User: How can a nanobody grip a surface where nonpolar side chains lie among acids, amides and exposed backbone, covering the greasy parts without leaving the polar groups unpaired? The target is sulfurtransferase complex subunit TusB from a Xanthomonadales bacterium.

Target sequence: MDSNLHLVLGSADSFDACRQFVRQGDAVLLADAGVMALAGDLTGFSSEVPLLALHADVAARGLLQRAQTLPVQLVDDAQWAELVTAHTHTLSWK

Starting nanobody: QVQLVESGGGLVQAGGSLRLSCTASGRTSSIFYMAWFRQAPGKEREFLATVFWRDGSKYYMDSVKGRFTISRDKGKNTVYLQMDSLKPEDTAVYYCTAYLLGPRSRYYWGQGTQVTVSS

Folding the sequences together gives this model.
Amino acid sequence: MDSNLHLVLGSADSFDACRQFVRQGDAVLLADAGVMALAGDLTGFSSEVPLLALHADVAARGLLQRAQTLPVQLVDDAQWAELVTAHTHTLSWK
Amino acid sequence: QVQLVESGGGLVQAGGSLRLSCTASGRTSSIFYMAWFRQAPGKEREFLATVFWRDGSKYYMDSVKGRFTISRDKGKNTVYLQMDSLKPEDTAVYYCTAYLLGPRSRYYWGQGTQVTVSS
């Protein structure tokens, strides 16, 4: 069974494009400018898919308080490495 | 191949406390995190809190921060949710979730436990 880690690096638009291809068993990780998706509308994103974001990137863009109101899991660099290693494929969205 | 069983729900008066438990059984060697959600009648599922398994780091939604405490016992593969200062608005079915890493990542849900807070 394939599992994709979707790395959203580019923007909130990249997240919107990404969410159309997410399937059961996948995970979405927001990083770099992709964490700006947290400032946008996450309505309708599946609760069956883990949504994660790099803590450092969220903090750097002033989004920590925003993230605490959203169903997003903040991860550190070591946890990111674990995620990449555990998934069959990593797909980047810029 | 992983089962999550919640317990500890029930009826409680406003201002009271409950402690929920969720035990993971089966092939549990790769738990990345466990988390709690709830769903009130007619509403979407709402994320509440997460605990990461390796280092015990925790995250809470603002709506429950200060009132709810998540914790885990790695030896028992169990996550807990201590709920204090309960309000009628906390009435919901509470679900445990677990995200396990491995050759195939898997995300599991429990069957839920009812919490009813009377005014």

Advisor: The starting design spans a target strand around Gln73, a helix bearing Gln79, Glu82 and Leu83, and loops bearing Glu48, Pro50 and His87. All structures and binding outcomes here come from computed models and their interface scores, not from measurement. Each step modifies the reference, meaning the best design so far.

User: What happens with R54H and Y59R, both in CDR2?

Advisor: Predicted binding is stronger, and the pair enters the reference. Binder Arg54 has a salt bridge to target Glu82, whereas histidine finds no lasting partner. Arg59, like the tyrosine, rests against target Leu74, but its hydrogen bond moves from that residue's backbone to Val72's. Framework Arg45 also loses its salt bridge to target Glu48, so the contacts do not readily explain the gain.

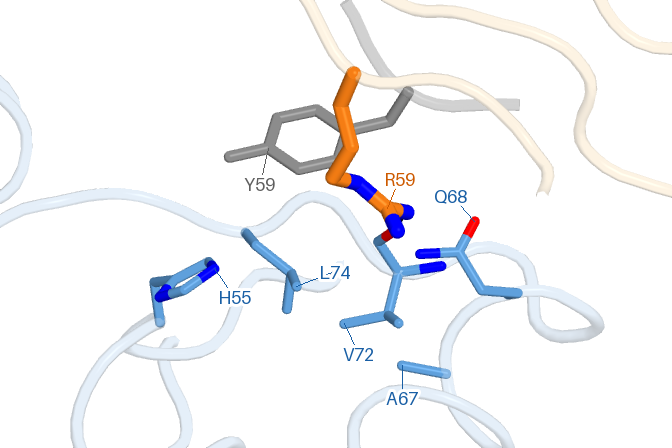
Y59R near target Val72 and Leu74, with the old side chain gray, the new one orange and target residues blue. Only one of the repeated predictions is pictured each time, with dashes for its possible hydrogen bonds; the description keeps to bonds found in a majority of the models.

User: How about F32T in CDR1 with Y99S in CDR3?

Advisor: The variant is far inferior by the score. In the reference, Phe32 covers target Gln79, Glu82 and Leu83, while Tyr99 meets target Pro50 and Leu83 and hydrogen-bonds to His87. No reliable binding arrangement emerges, perhaps because small hydroxyl side chains cannot fill the space of two rings.

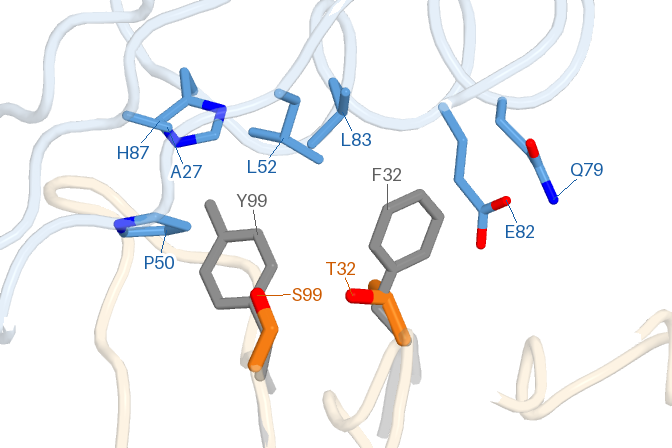
F32T and Y99S overlaid on the reference pose, near target Pro50, Leu83 and His87.

User: And F52K with R59H?

Advisor: Predicted binding is much weaker. Lysine puts a charge where binder Phe52 lies against target Val75 and Gln79, and histidine may fall short of the backbone that Arg59 reaches. The variant's placement is uncertain, so both explanations are inferences.

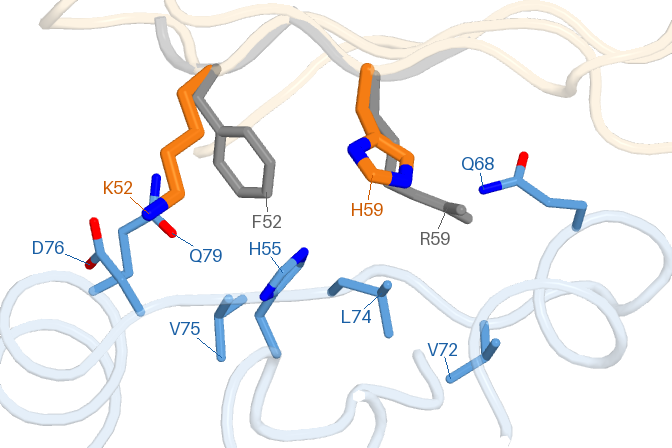
F52K and R59H overlaid on the reference pose, near target Val72, Val75 and Gln79.

User: What do Y33D, D55E and Y107R do?

Advisor: They are computed to be very unfavorable. Binder Tyr33 leans on target Gln73 and Tyr107 on target Glu48 and Pro50, while Asp55 only grazes the helix. Trading both rings for charges plausibly removes useful packing, though the new contacts cannot be trusted.

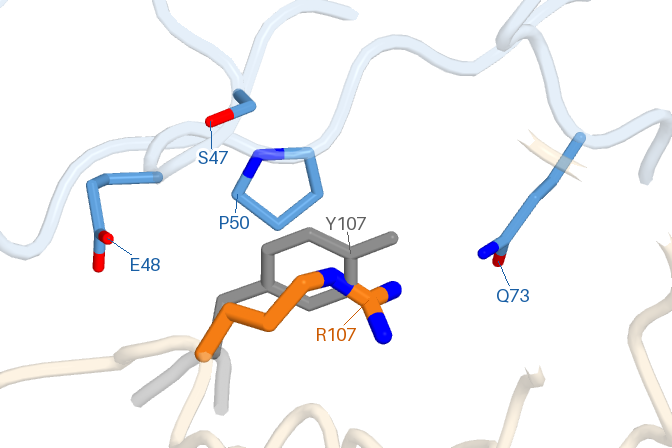
Y107R beside target Glu48 and Pro50.

User: What about F32H, R104Q and Y107P?

Advisor: This set is predicted to be very harmful, and its pose is unsettled. Histidine is more polar than the Phe32 that covers the target helix, glutamine shortens a side chain touching target Met1, and proline removes the Tyr107 ring while constraining CDR3. Their effects cannot be separated.

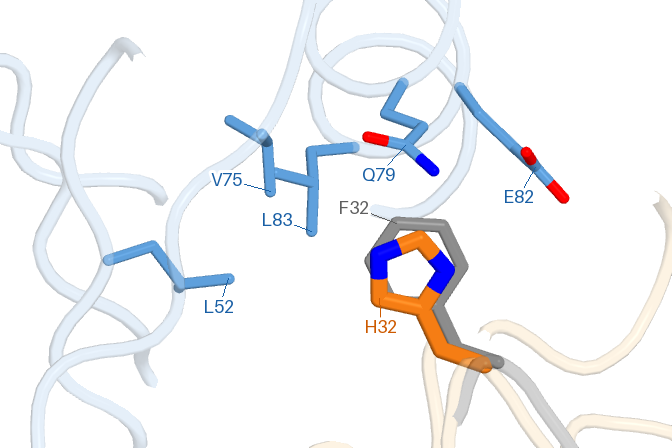
F32H overlaid on the reference pose, near target Gln79, Glu82 and Leu83.

User: How does T50K with P103E fare?

Advisor: It is far inferior by the score. Binder Thr50 fits against target Gln73 and hydrogen-bonds to it, whereas Pro103 only skims target Met1 and Ser3. A long lysine may not fit the threonine's place, but there is no dependable pose to confirm that.

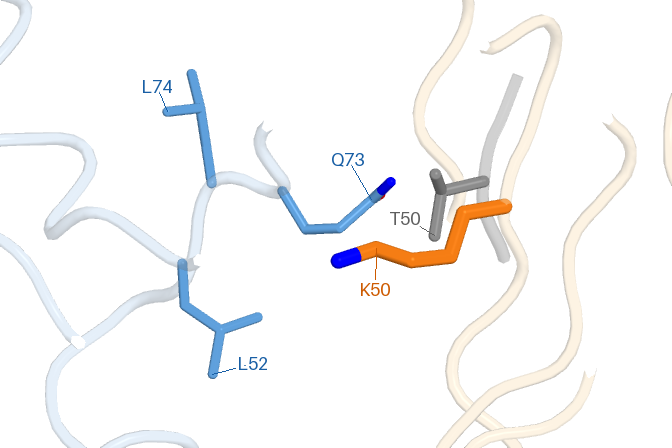
T50K near target Leu52, Gln73 and Leu74.

User: And F32P, Y33K and S105A?

Advisor: Predicted binding is much weaker, with no convincing placement. CDR1 gives up two contacting rings, and alanine lacks the hydroxyl of binder Ser105, a hydrogen-bond partner of target His87. Either loss could matter.

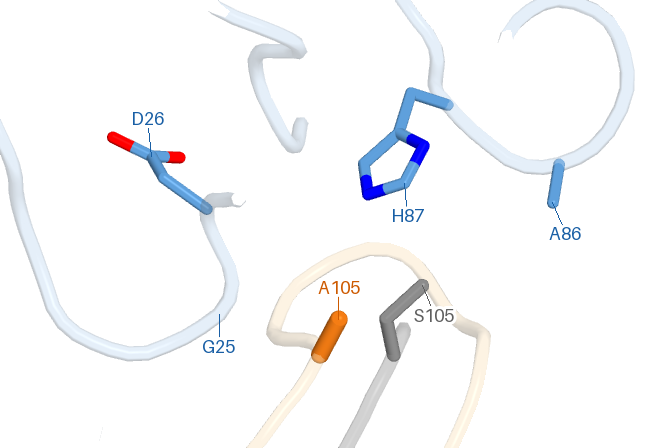
S105A overlaid on the reference pose, near target Ala86 and His87.

User: What comes of R59S with L101R?

Advisor: The pair is computed to be very unfavorable. Serine is probably too short to copy Arg59's bond to the target Val72 backbone, and arginine brings charge to where Leu101 meets nonpolar target Leu83 and Ala86. The resulting geometry is unclear.

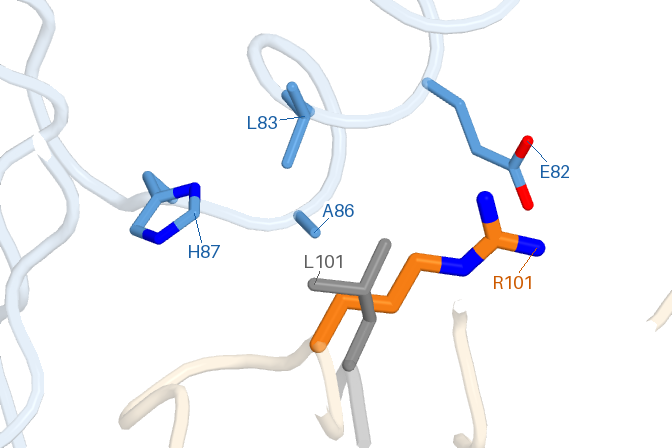
L101R overlaid on the reference pose, near target Leu83 and Ala86.

User: What about S30N, D55S and R104N?

Advisor: Predicted binding is much stronger, and all three replacements join the reference. Local changes are modest: binder position 30 still lacks a steady contact, position 55 still grazes target Gln79, and Asn104 only brushes target Met1, Asp2 and Ser3, where arginine rests on Met1. In the framework, Arg45 regains its salt bridge to target Glu48, and Phe47 takes over from Phe37 on target Pro71. Removing Asp55's charge near an acidic patch may help, but no replacement is isolated.

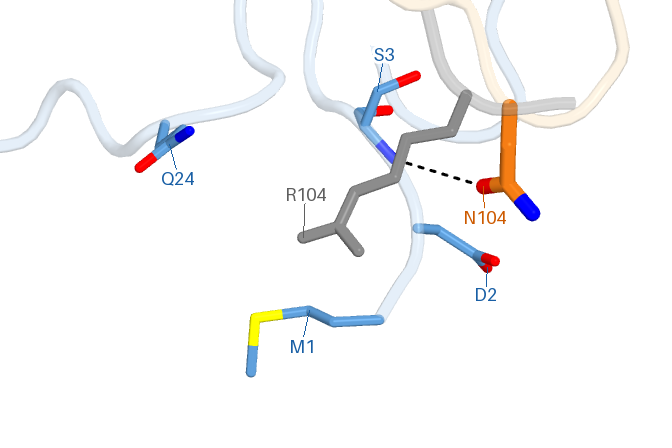
R104N near target Met1, Asp2 and Ser3.

User: How do S55L and L101F compare with that?

Advisor: They are far inferior by the score. Phe101 touches the same target residues as leucine, Glu82, Leu83 and Ala86, and Leu55 remains marginal. However, framework contacts with target Glu48, Leu70 and Pro71 disappear, suggesting that added bulk disturbs how the binder sits.

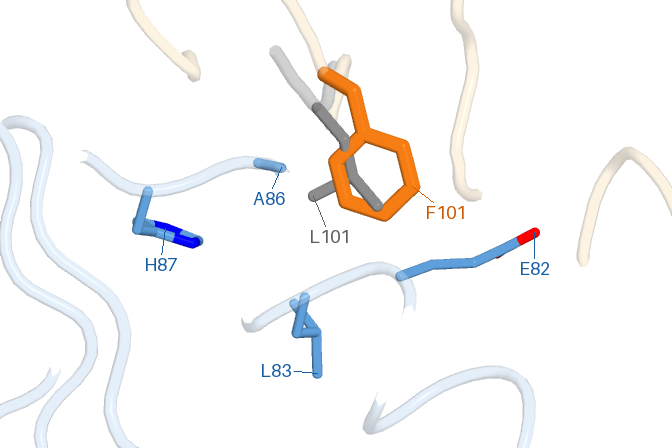
L101F against target Glu82, Leu83 and Ala86.

User: And T50N with Y107K?

Advisor: This step is predicted to be very harmful. Asn50 preserves the hydrogen bond to target Gln73. Lys107 pairs backbones with target Glu48 but gives up tyrosine's contact with target Pro50. The binder shifts, and its Arg106 replaces Arg45 in the salt bridge to Glu48. The new polar contacts apparently do not make up for the losses.

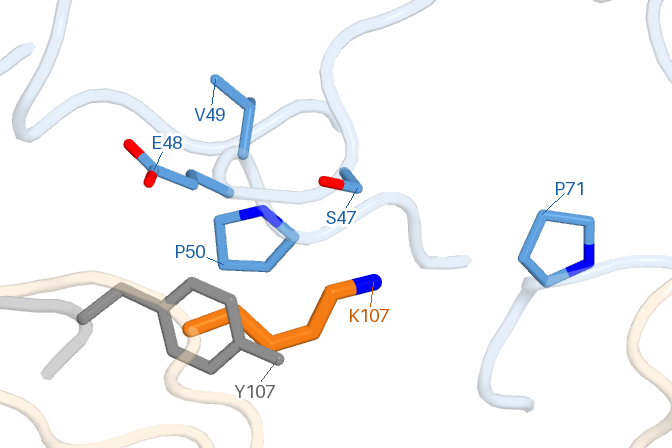
Y107K near target Glu48, Val49 and Pro50.

User: What do H54R, S105P and Y107D give?

Advisor: Much weaker predicted binding. Arg54 restores the salt bridge to target Glu82, but Pro105, lacking both a hydroxyl and a backbone NH, loses serine's hydrogen bonds to target Ser3 and His87. Asp107 scarcely reaches the loop that tyrosine covers and may be repelled by target Glu48.

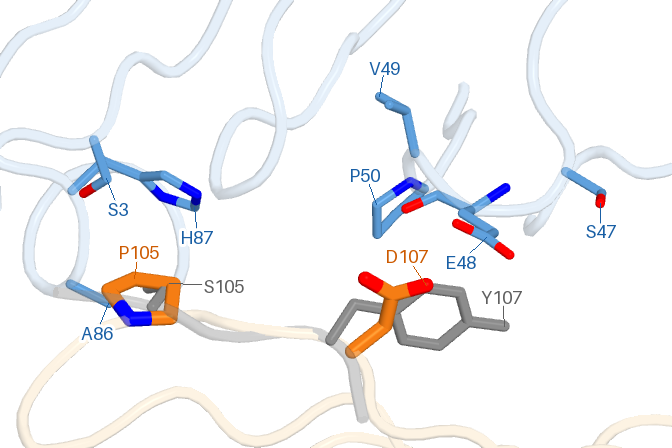
S105P and Y107D near target Ser3, Glu48, Pro50 and His87.

User: What about Y33D, Y99W and L101S?

Advisor: Together they are computed to be very unfavorable, and no credible pose results. Aspartate removes a ring from target Gln73, and serine removes nonpolar cover from the target helix. Tryptophan stays aromatic but may not reproduce Tyr99's hydrogen bond to target His87.

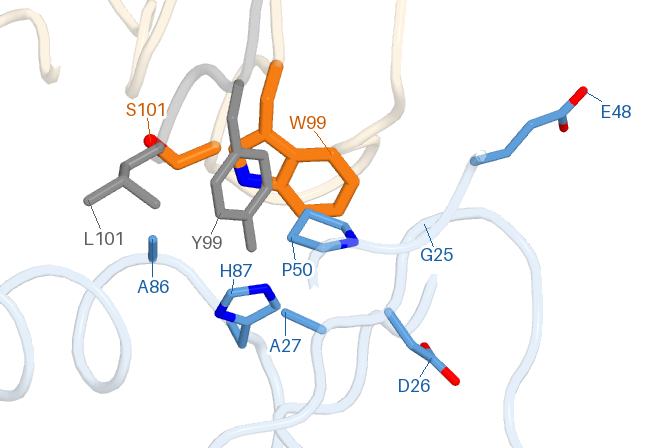
Y99W and L101S near target Pro50, Ala86 and His87.

User: How about F32Y with L101I?

Advisor: The variant is far inferior by the score. Tyr32 keeps target Glu82 and Leu83 but loses Val75 and Gln79. Ile101 keeps target Ala86 but loses Glu82 and Leu83. Even an added hydroxyl and a relocated branch reduce coverage, which suggests that exact shape matters along this helix.

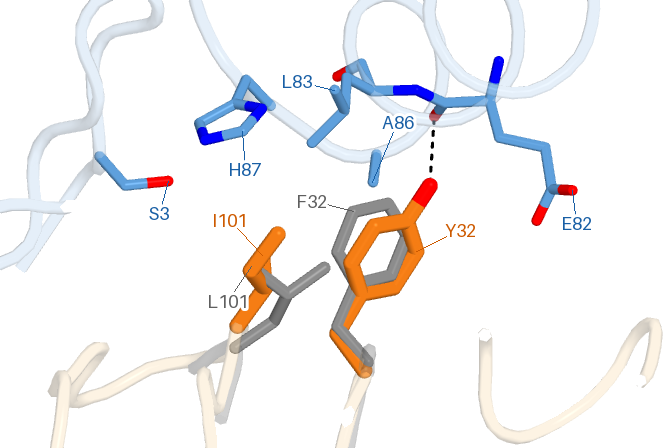
F32Y and L101I near target Glu82, Leu83 and Ala86, with the old binder overlaid on the new pose.

User: And Y33F with R59Y?

Advisor: This pair is far superior by the score and is carried into the reference. The pose shifts, and Phe33 reaches target Pro50 and Leu52 as well as Gln73; shedding the hydroxyl plausibly suits those nonpolar neighbors. Tyr59 trades arginine's hydrogen bonds to the backbone of target Ala67, Leu70 and Val72 for one to target His55, and lies against His55, Leu74 and Val75. Binder Phe32 slides from target Val75 and Gln79 toward Ala86. The credit belongs to the pair.

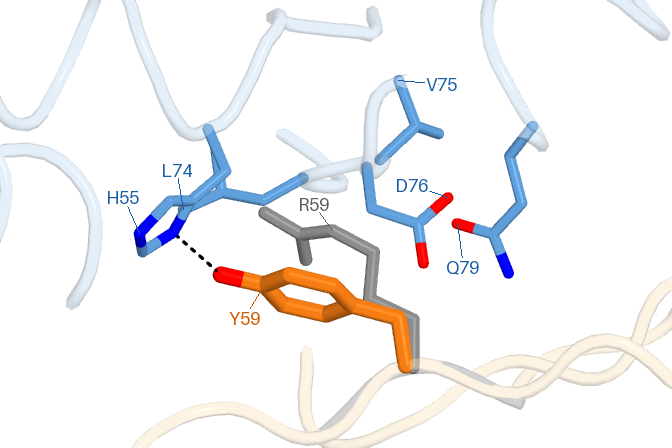
R59Y near target His55, Leu74 and Val75, with the old binder overlaid on the new pose.

User: What happens with K58T and Y59R?

Advisor: Predicted binding is much weaker. Thr58 loses lysine's faint contact with target Asp76 and Gln79. Arg59 returns to its backbone partners, the pose shifts, and binder Phe33 leaves target Pro50 and Leu52. Since Y59R is also part of an earlier favorable step, its effect probably depends on the surrounding residues.

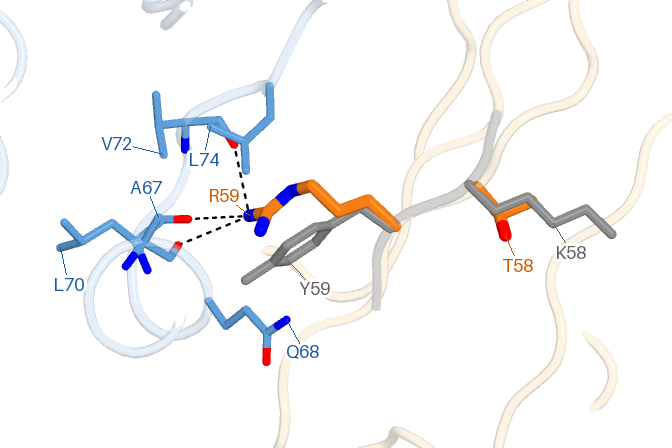
K58T and Y59R near target Ala67, Leu70 and Val72, with the old binder overlaid on the new pose.

User: What about S57N, P103A and Y107V?

Advisor: They are predicted to be very harmful. Asn57 keeps a backbone hydrogen bond with target Gln79 but switches its other bond to Glu82, and position 103 stays peripheral. Val107 still touches target Glu48, Val49 and Pro50. Binder Tyr99 loses target Gly25 and Ala27, yet other contacts form, so the large drop is only partly explained.

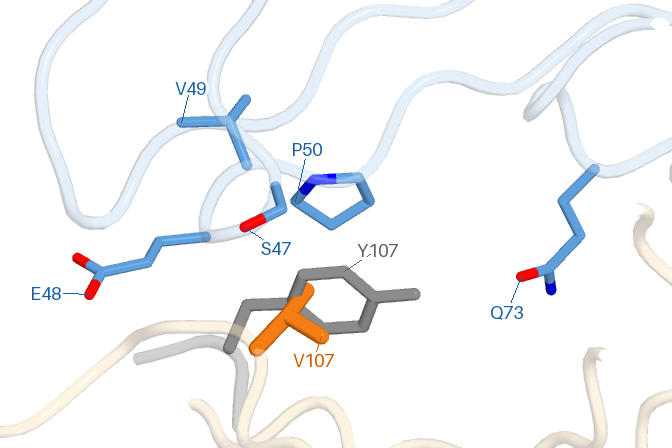
Y107V against target Glu48, Val49 and Pro50.

User: How does T50P with R106N fare?

Advisor: It is computed to be very unfavorable, leaving the placement in doubt. Proline cannot supply Thr50's side-chain hydrogen bonding at target Gln73 and may distort the binder's strand. Asparagine may be too short to reach target Gln24, the hydrogen-bond partner of Arg106.

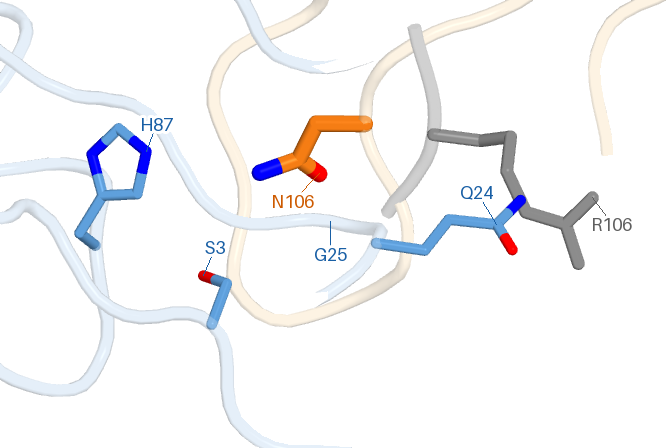
R106N near target Gln24 and Gly25.

User: And Y59S with Y99A?

Advisor: Predicted binding is far weaker. Tyr59 covers the patch at target His55, while Tyr99 lies among target Ala27, Pro50 and His87 and hydrogen-bonds to His87 and the Gly25 backbone. Small side chains presumably leave gaps at both places, although no trustworthy pose shows this.

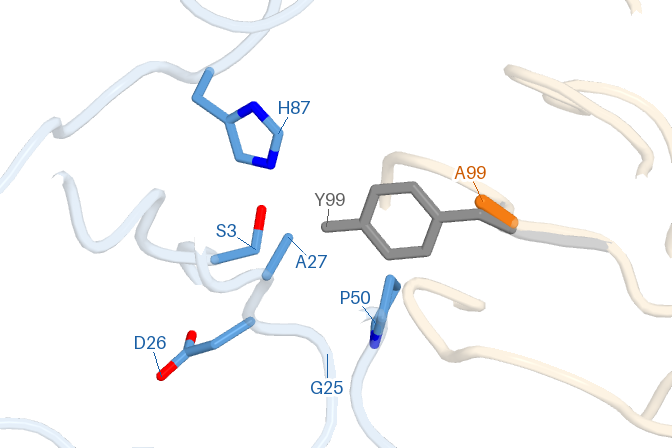
Y99A overlaid on the reference pose, near target Gly25, Ala27, Pro50 and His87.

User: Which design is best overall?

Advisor: It is the reference carrying S30N, Y33F, R54H, D55S and R104N, with position 59 back at tyrosine. It is far superior to the start by the score, and its interface is predicted with confidence.

Final sequence: QVQLVESGGGLVQAGGSLRLSCTASGRTSNIFFMAWFRQAPGKEREFLATVFWHSGSKYYMDSVKGRFTISRDKGKNTVYLQMDSLKPEDTAVYYCTAYLLGPNSRYYWGQGTQVTVSS

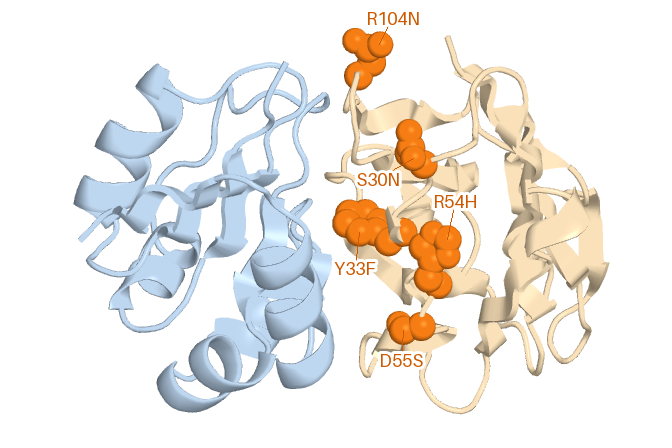
The whole final complex, with the target pale blue, the binder pale orange and side chains that differ from the start as orange spheres.

User: What does this target want from a binder?

Advisor: The predictions favor rings over its nonpolar patches: binder Phe32 and Phe52 on the target helix around Leu83, Phe33 on target Pro50 and Leu52, and Tyr107 along the target's Glu48 loop. Tyrosines at binder positions 59 and 99 combine packing with hydrogen bonds to target His55 and His87, respectively. A compact, polar Thr50 suits target Gln73, and Leu101 fits beside target Ala86. At the rim, the favored design has smaller, largely uncharged residues at binder positions 54, 55 and 104.

The predictions disfavor sets of replacements that shrink or charge the contacting rings, put proline into the interface, or reshape binder positions 32 and 101, and an added salt bridge is no assurance of a gain. Because every step combines replacements, these preferences for individual positions remain inferences.